Scientist: What is the starting design, and how does it sit? It is an 80-residue minibinder against biotin carboxyl carrier protein from Corynebacterium.

Target sequence: MGKNIAEQKHKEECDKVKTMFICAPFAGIVHYHVSPGQKIATGELVASVEAVKLEAPLVAPGPGVVAVVHYEDHVDVSGGDKLLELKEAE

Starting binder sequence: GNMIVITETVEFRSKGKTFYIDMVAEISKKKIELPPPRLRDEDGNYRDIDLENEKQRKALMEAMEEIQEEAAKEYDELLQ

Structure prediction before any mutation:
């Protein structure tokens, strides 16, 4: 039963568009390194958030295509704000 | 699908006491989210992060690197 259930769930999830959200880890100024439509590899630098004496690089957790860039480059964001949406590449 | 929760903790010492930067990654097939990091003392109490503090900044950067690396590994396994 477990394997059949896992296989069924896997198929259903593979048929859906999957979105990866890249969020700000803390408040700061966002710097984008990618643009909408750009193809992204796992581990690729996509954005960074600059705070006092600190700049945190944000990397893609998996492959995809940049779907949405939520803010203009170099604007203030808050911790937890969605910065990017990546969609699964076909 | 179910959400997978990953925790990464970076320990550092300051003024004779031990502190921890805790980070969490919440992973599902629909999204990956990293809530803001938290600072915890050795008694388990959460404290405000002070980005003017060099040791806190260093631990935070280490935690950020580790959590993003682990999240990528777990997401890859989830897609298998």
């Amino acid at each position: 039963m477990g394997k059949n259930i896992a296989e069924q769930k896997h198929k259903e999830e593979c048929d859906k568009v999957k979105t990866m959200f890249i969020c700000a880890p803390f408040a700061g100024i966002v710097h984008y390194h990618v643009s909408p439509g750009q193809k992204i590899a796992t581990g690729e630098l996509v954005a960074s958030v600059e705070a006092v004496k600190l700049e945190a690089p944000l990397v893609a957790p998996g492959p995809g295509v940049v779907a949405v860039v939520h803010y203009e480059d170099h604007v203030d964001v808050s911790g937890g704000d969605k910065l990017l949406e990546l969609k699964e590449a076909e | 699908g179910n959400m997978i929760v990953i925790t990464e903790t970076v320990e550092f010492r300051s003024k004779g006491k031990t502190f921890y930067i805790d980070m969490v990654a919440e992973i599902s097939k629909k999204k990956i989210e990293l809530p803001p990091p938290r600072l915890r003392d050795e008694d388990g109490n959460y404290r405000d992060i002070d980005l003017e503090n060099e040791k806190q900044r260093k631990a935070l950067m280490e935690a950020m690197e580790e959590i993003q690396e682990e999240a990528a590994k777990e997401y890859d396994e989830l897609l298998q």

Colleague: The binder's Lys30 makes a backbone hydrogen bond with target Thr19, and the strand that follows lies against target Phe21 and Pro61. Binder loops reach target Pro25, Gly79 and Leu54, while a long helix runs from target Lys53 and Phe26 past Val59 to Met20. All structures and binding effects here are computed from modelled interfaces, not measured.

Scientist: What happens when the binder takes two substitutions, lysine 29 to phenylalanine in a loop and alanine 72 to glutamine in the helix?

Colleague: That mutant ranks lower. Lys29 only grazes target Lys18, while Ala72 rests against target Pro61. The mutant cannot be placed reliably, so its contacts are unknown. Glutamine may crowd a spot that suits a methyl group, but either substitution could be responsible.

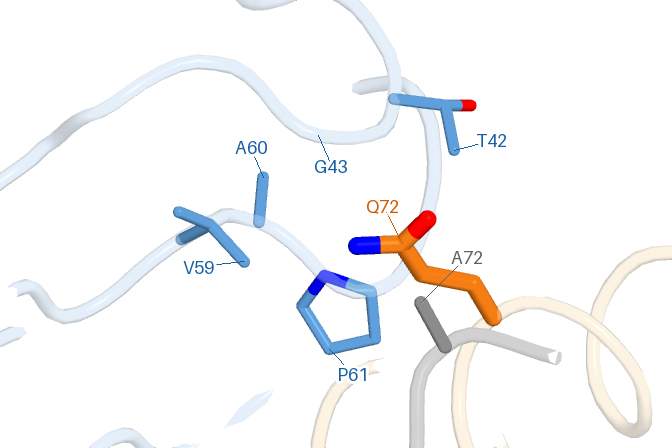
Alanine 72 to glutamine near target Val59, Ala60 and Pro61, with the old side chain gray, the new one orange and target residues blue. Each close-up shows one of several predicted models, with close polar atoms joined by dashes; the text counts only contacts that most of the models share.

Scientist: And glutamine 68 to tyrosine, also in the helix?

Colleague: Predicted affinity is much lower. Gln68 hydrogen-bonds to the backbone of target Pro57 and Val59 and lies against Val59. The mutant has no dependable pose. A glutamine amide can both donate and accept hydrogen bonds along an exposed backbone, an arrangement a bulky phenol probably cannot reproduce.

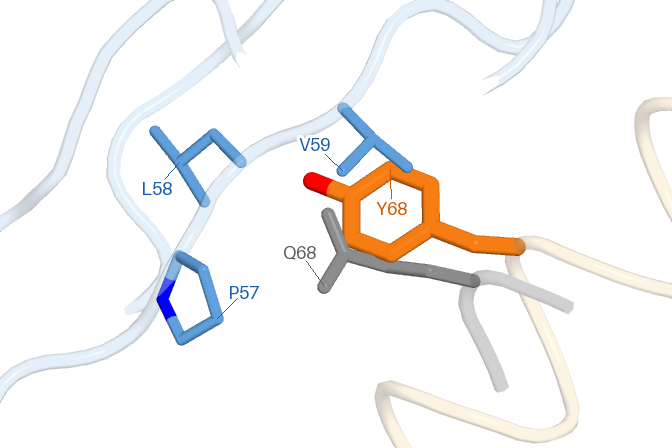
Glutamine 68 to tyrosine beside target Pro57, Leu58 and Val59.

Scientist: How about lysine 29 to threonine?

Colleague: It ranks about level with the baseline, the best design so far, which stays in place. Lysine skims target Lys18, and threonine skims Glu12, Lys16, Val17 and Lys18. Neither makes firm contact, which may be why the charge is dispensable.

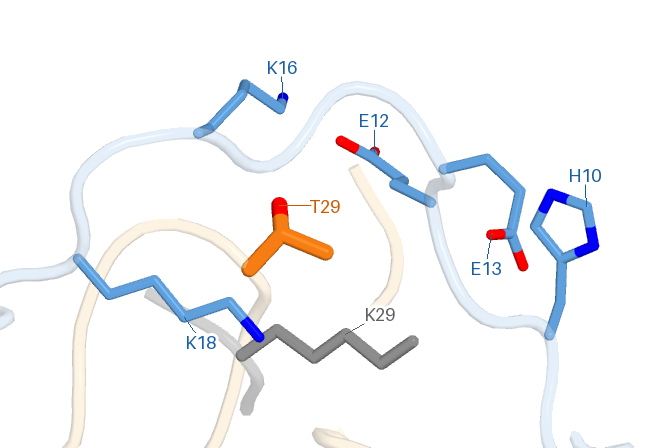
Lysine 29 to threonine near target Glu12, Lys16 and Lys18.

Scientist: What about lysine 31 to arginine in the strand, with methionine 61 to leucine in the helix?

Colleague: Predicted affinity is essentially unchanged. Arginine lies against target Phe21 as lysine does. Leucine keeps methionine's contacts with target Leu54 and Ala56, though it loses Glu55. Both substitutions preserve the side chain's general chemistry, and neither is carried forward.

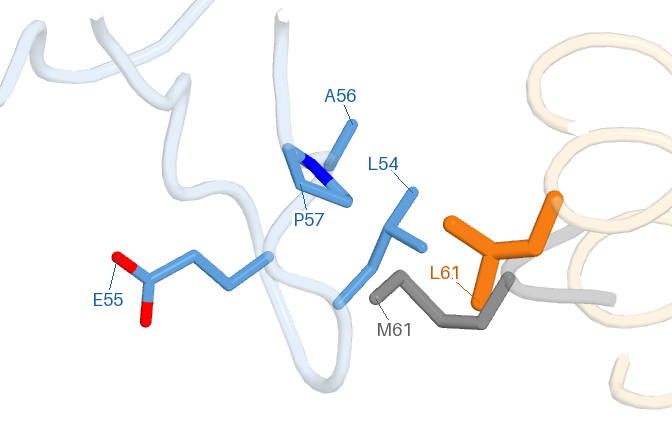
Methionine 61 to leucine beside target Leu54, Glu55 and Ala56.

Scientist: Suppose we change leucine 51 to lysine, in a loop.

Colleague: The calculation strongly disfavors it. Leu51 makes a hydrophobic contact with target Leu54, and with lysine the binder finds no convincing placement. The likely cost is bringing a charge, which prefers water, against a nonpolar patch.

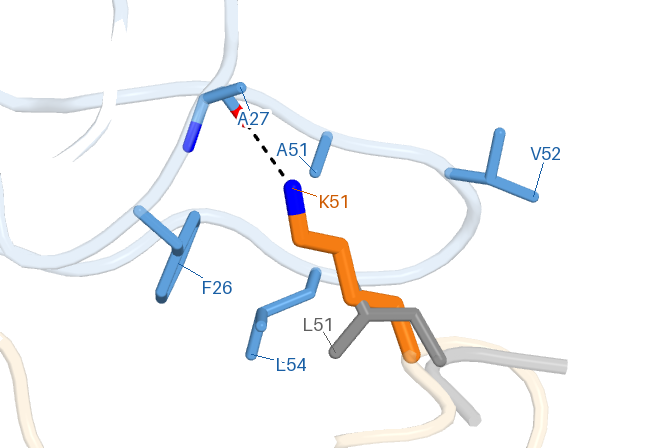
Leucine 51 to lysine near target Phe26, Val52 and Leu54.

Scientist: And methionine 61 to tyrosine?

Colleague: This mutant ranks far lower. Met61 lies along target Leu54, Glu55 and Ala56, whereas the tyrosine version has no trustworthy pose. Since leucine is tolerated in the earlier pair, I infer that the site accepts aliphatic side chains but has trouble fitting a large, rigid ring.

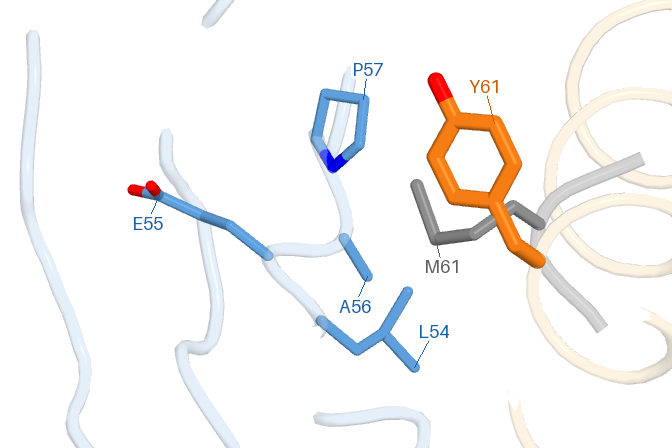
Methionine 61 to tyrosine beside target Leu54, Glu55 and Ala56.

Scientist: What comes of two loop substitutions, lysine 29 to valine and glutamate 52 to tyrosine?

Colleague: The calculation has no real preference between this and the baseline. Valine, like lysine, only brushes target Lys18. Tyrosine settles against target Val52, which glutamate hardly reaches, but the added contact brings the pair no evident benefit.

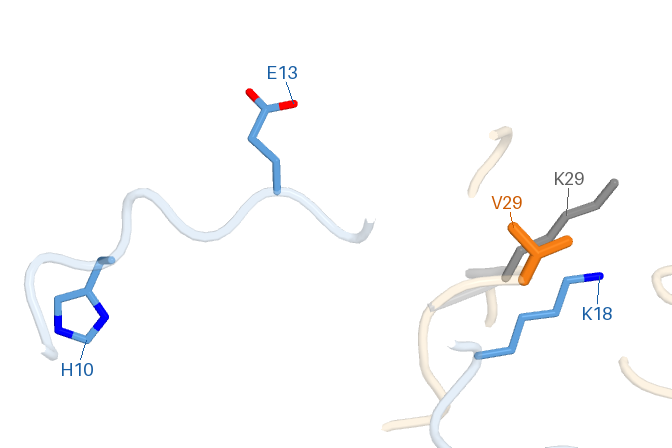
Lysine 29 to valine near target His10, Glu13 and Lys18.

Scientist: How does glutamate 33 to alanine fare, in the strand?

Colleague: Its predicted affinity is lower. Glu33 has just a glancing contact with target Cys23, yet the mutant cannot be positioned with confidence. That small contact does not explain the drop.

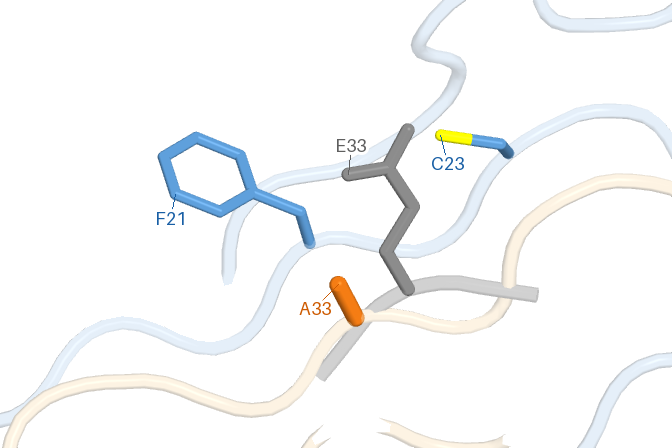
Glutamate 33 to alanine near target Phe21 and Cys23.

Scientist: And glutamate 52 to leucine?

Colleague: It is heavily disfavored by the calculation. Glutamate scarcely meets target Val52, and leucine leaves the pose uncertain. Tyrosine is tolerated here alongside Val29, so neither lost charge nor added bulk is a sufficient explanation. The cause remains unclear.

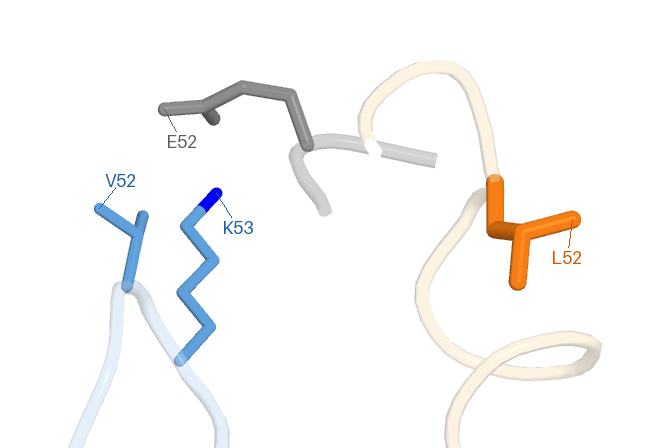
Glutamate 52 to leucine, laid onto the earlier design's pose, near target Val52 and Lys53.

Scientist: What about lysine 30 to methionine in the loop, with leucine 79 to methionine at the helix end?

Colleague: The ranking hardly moves, so the baseline stays. Met30 keeps the hydrogen bond to target Thr19, understandably, since it runs between backbones. Met79 presses against target Lys18, which leucine only grazes, without lifting the pair.

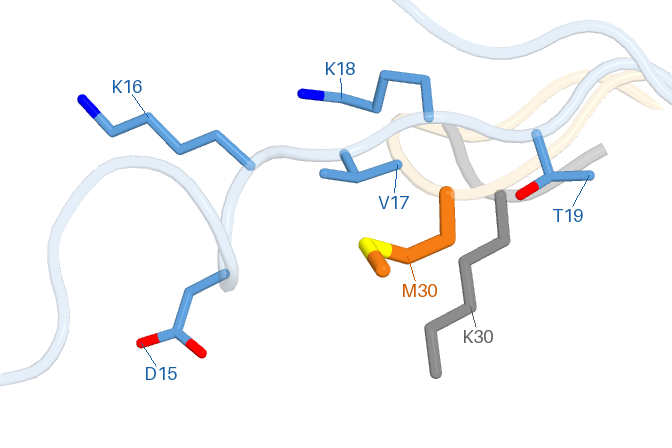
Lysine 30 to methionine near target Val17, Lys18 and Thr19.

Scientist: Take proline 37 to leucine in a loop, together with glutamine 68 to tyrosine.

Colleague: Predicted affinity is far lower. In the baseline, Pro37 sits against target Pro25 and Gln68 bonds to the backbone of target Pro57 and Val59. The mutant yields no reliable pose. Tyr68 alone already causes a large drop, so this says little about Leu37.

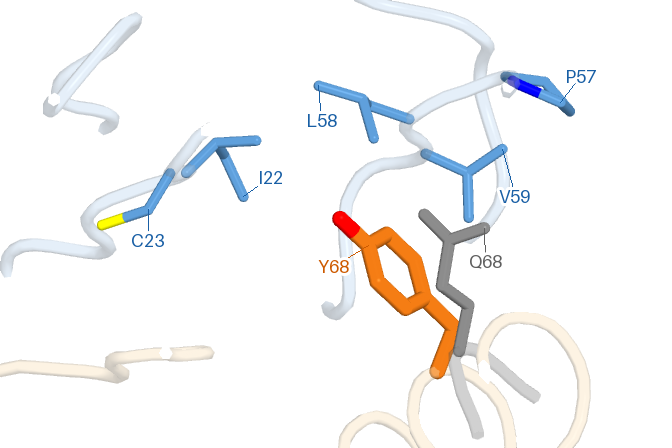
Glutamine 68 to tyrosine near target Cys23, Pro57 and Val59.

Scientist: And leucine 34 to tyrosine just after the strand, with arginine 57 to glycine in the helix?

Colleague: They rank about the same as the baseline and are not kept. Leu34 skims target Cys23 and Ala24, while Tyr34 lies against Pro25. Arg57 contacts target Lys53 and hydrogen-bonds to its backbone, while glycine merely brushes Leu54. Elsewhere, binder Leu51 gains target Ala51 and binder Pro37 loses Pro25. Gains and losses may cancel, but the arginine's bond seems dispensable in this combination.

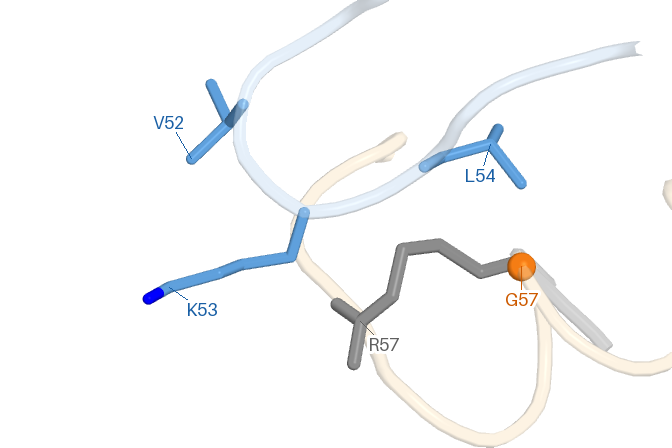
Arginine 57 to glycine near target Val52, Lys53 and Leu54.

Scientist: What about lysine 31 to glutamate, with leucine 79 to asparagine?

Colleague: Predicted affinity is much higher, and this mutant becomes the baseline. Glu31 lies against target Phe21 as lysine does, and position 79 trades a faint contact with target Lys18 for one with Lys16. Those contacts explain little. A more negative binder might suit this lysine-rich part of the target, and a polar residue might suit the helix end, but neither substitution is isolated.

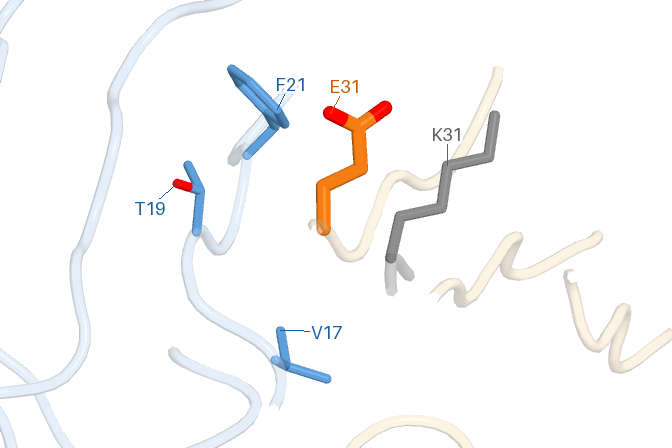
Lysine 31 to glutamate near target Val17, Thr19 and Phe21.

Scientist: On that baseline, what does leucine 34 to isoleucine do?

Colleague: It ranks far higher and is carried forward. Both side chains only graze target Cys23, but binder Pro36 gains a contact with target Pro25. Isoleucine branches next to the backbone and favors extended conformations, so it may help position the loop that follows.

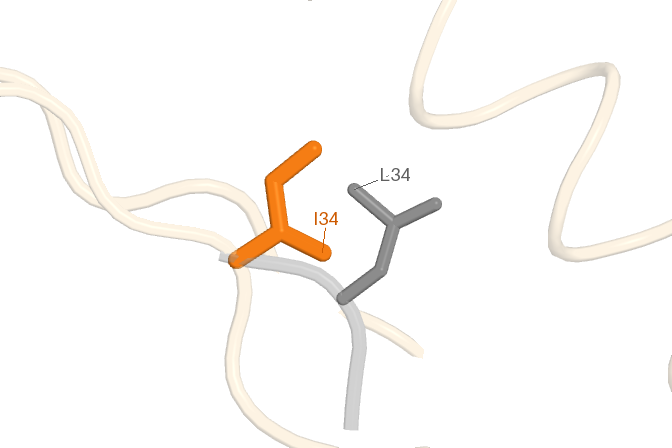
Leucine 34 to isoleucine, with no target residue close enough to be drawn.

Scientist: And serine 28 to alanine, in the preceding strand?

Colleague: The calculation favors it, so it joins the baseline. Neither residue holds a consistent contact with the target. Removing the hydroxyl might affect the binder's own structure, but the interface offers no explanation.

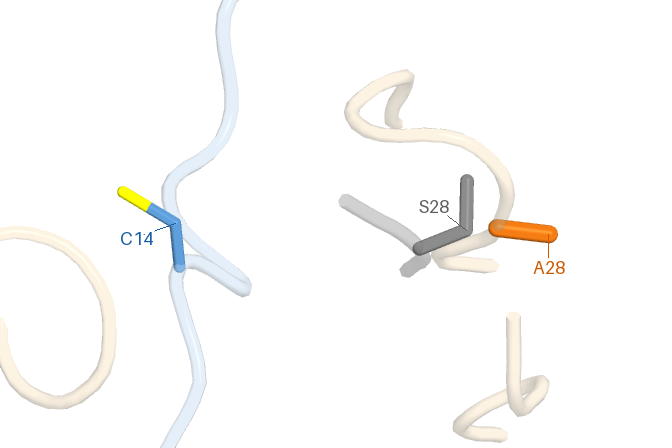
Serine 28 to alanine, shown with target Cys14.

Scientist: What does glutamate 33 to alanine do in this background?

Colleague: Here predicted affinity is much lower. Glu33 now lies against target Phe21 and Cys23, while alanine hardly reaches Phe21. Binder Lys30 also loses its backbone hydrogen bond to target Lys18, and binder Ile32 loses its backbone bond to Thr19 and its contact with Val17. The longer side chain may help seat the whole strand, which would also fit the earlier drop.

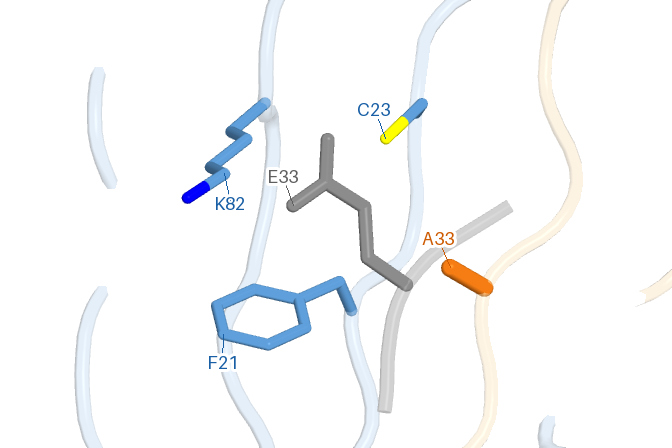
Glutamate 33 to alanine near target Phe21, Cys23 and Lys82.

Scientist: How about lysine 30 to arginine?

Colleague: Predicted affinity stays about where it is, so lysine remains. Both residues lie against target Lys18 and make backbone bonds with Lys18 and Thr19. Arginine adds a salt bridge to target Glu13, hydrogen bonds to the backbone of Glu13 and Lys16, and contact with Cys14. These may only repay the cost of shedding water and restraining a flexible side chain. As with methionine, the backbone pairing seems to be what counts.

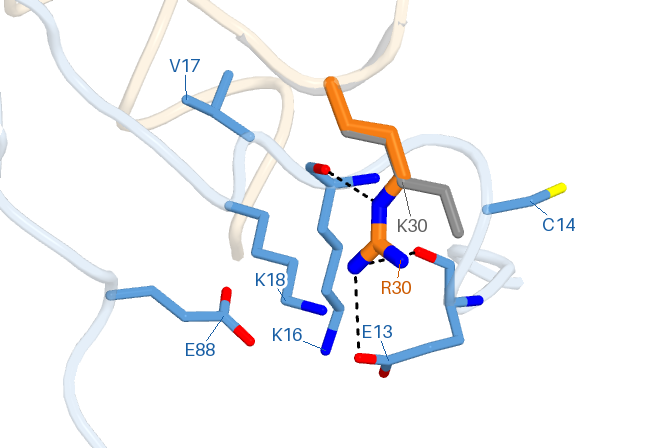
Lysine 30 to arginine near target Glu13, Cys14, Lys16 and Lys18.

Scientist: And glutamate 52 to lysine, with glutamate 77 to tyrosine in the helix?

Colleague: The pair is neither favored nor disfavored, and the baseline holds. Glu52 brushes target Val52 and Lys53, while lysine makes no lasting contact. Position 77 has none before or after. Both probably face mostly solvent, which leaves the result for leucine at 52 unexplained.

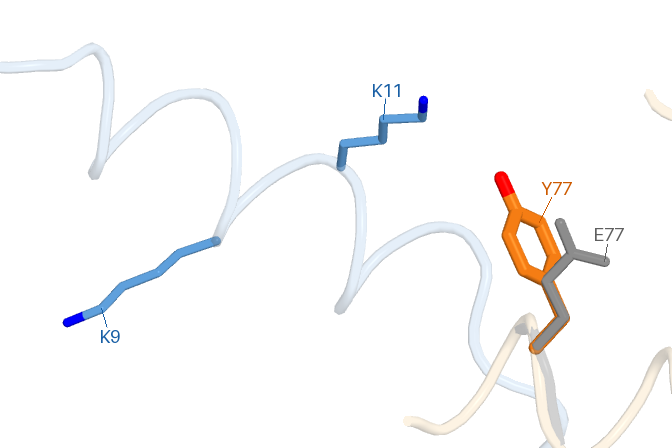
Glutamate 77 to tyrosine, shown with target Lys9 and Lys11.

Scientist: What about proline 36 to arginine in the loop, with asparagine 79 to phenylalanine?

Colleague: That mutant ranks much lower. Pro36 nestles against target Pro25, Gly79 and Gly80, whereas arginine only skims Pro25. In this baseline, Asn79 contacts target Lys16 and Val17 and hydrogen-bonds to the Val17 backbone, while phenylalanine lies against Lys18 instead. Binder Lys30 loses its bond and packing with Lys18, and binder Glu33 loses Phe21. Either the loss of proline's compact fit or the intruding ring could unsettle the strand.

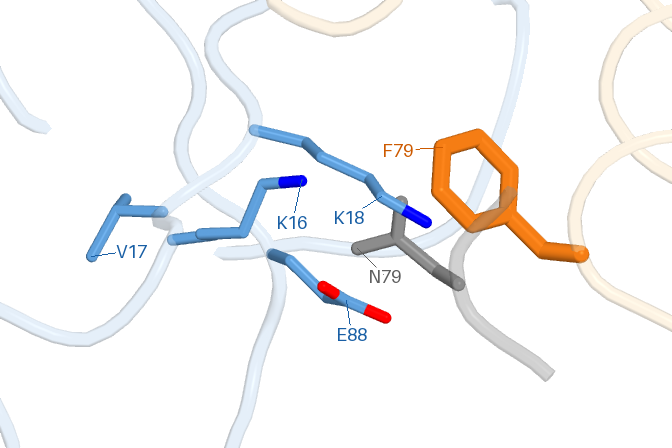
Asparagine 79 to phenylalanine near target Lys16, Val17 and Lys18.

Scientist: Which design is best overall?

Colleague: The one combining serine 28 to alanine, lysine 31 to glutamate, leucine 34 to isoleucine and leucine 79 to asparagine. It ranks far higher than the start, and its interface is modelled with confidence.

Final binder sequence: GNMIVITETVEFRSKGKTFYIDMVAEIAKKEIEIPPPRLRDEDGNYRDIDLENEKQRKALMEAMEEIQEEAAKEYDELNQ

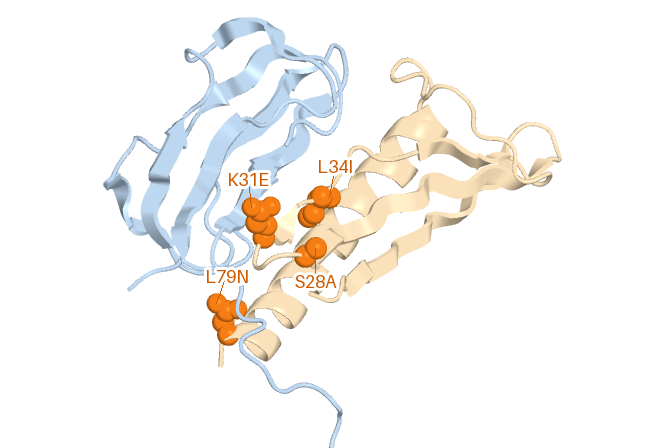
The final complex, with the target pale blue, the binder pale orange and side chains that differ from the start as orange spheres.

Scientist: So what does this target want from a binder?

Colleague: The predictions favor backbone pairing of binder Lys30 and Ile32 along target Lys18, Thr19 and Phe21, supported by Glu33 against Phe21 and Cys23. They favor isoleucine over leucine at 34, alanine over serine at 28, and Glu31 together with Asn79.

They also favor aliphatic side chains at binder positions 51 and 61 against target Leu54, and Gln68's amide on the backbone of target Pro57 and Val59. The best model adds binder Pro36, Pro37 and Met64 on target Pro25, Leu60 on Phe26, and Ala72 and Tyr75 around Pro61, though none of these is changed alone.

The calculation disfavors tyrosine at 61 or 68, lysine at 51, alanine at 33 and leucine at 52, as well as Phe29 with Gln72 and Arg36 with Phe79. Extra contacts at the rim bring no clear predicted gain, so the predictions favor preserving the strand pairing, the hydrophobic fit and the glutamine's hydrogen bonds.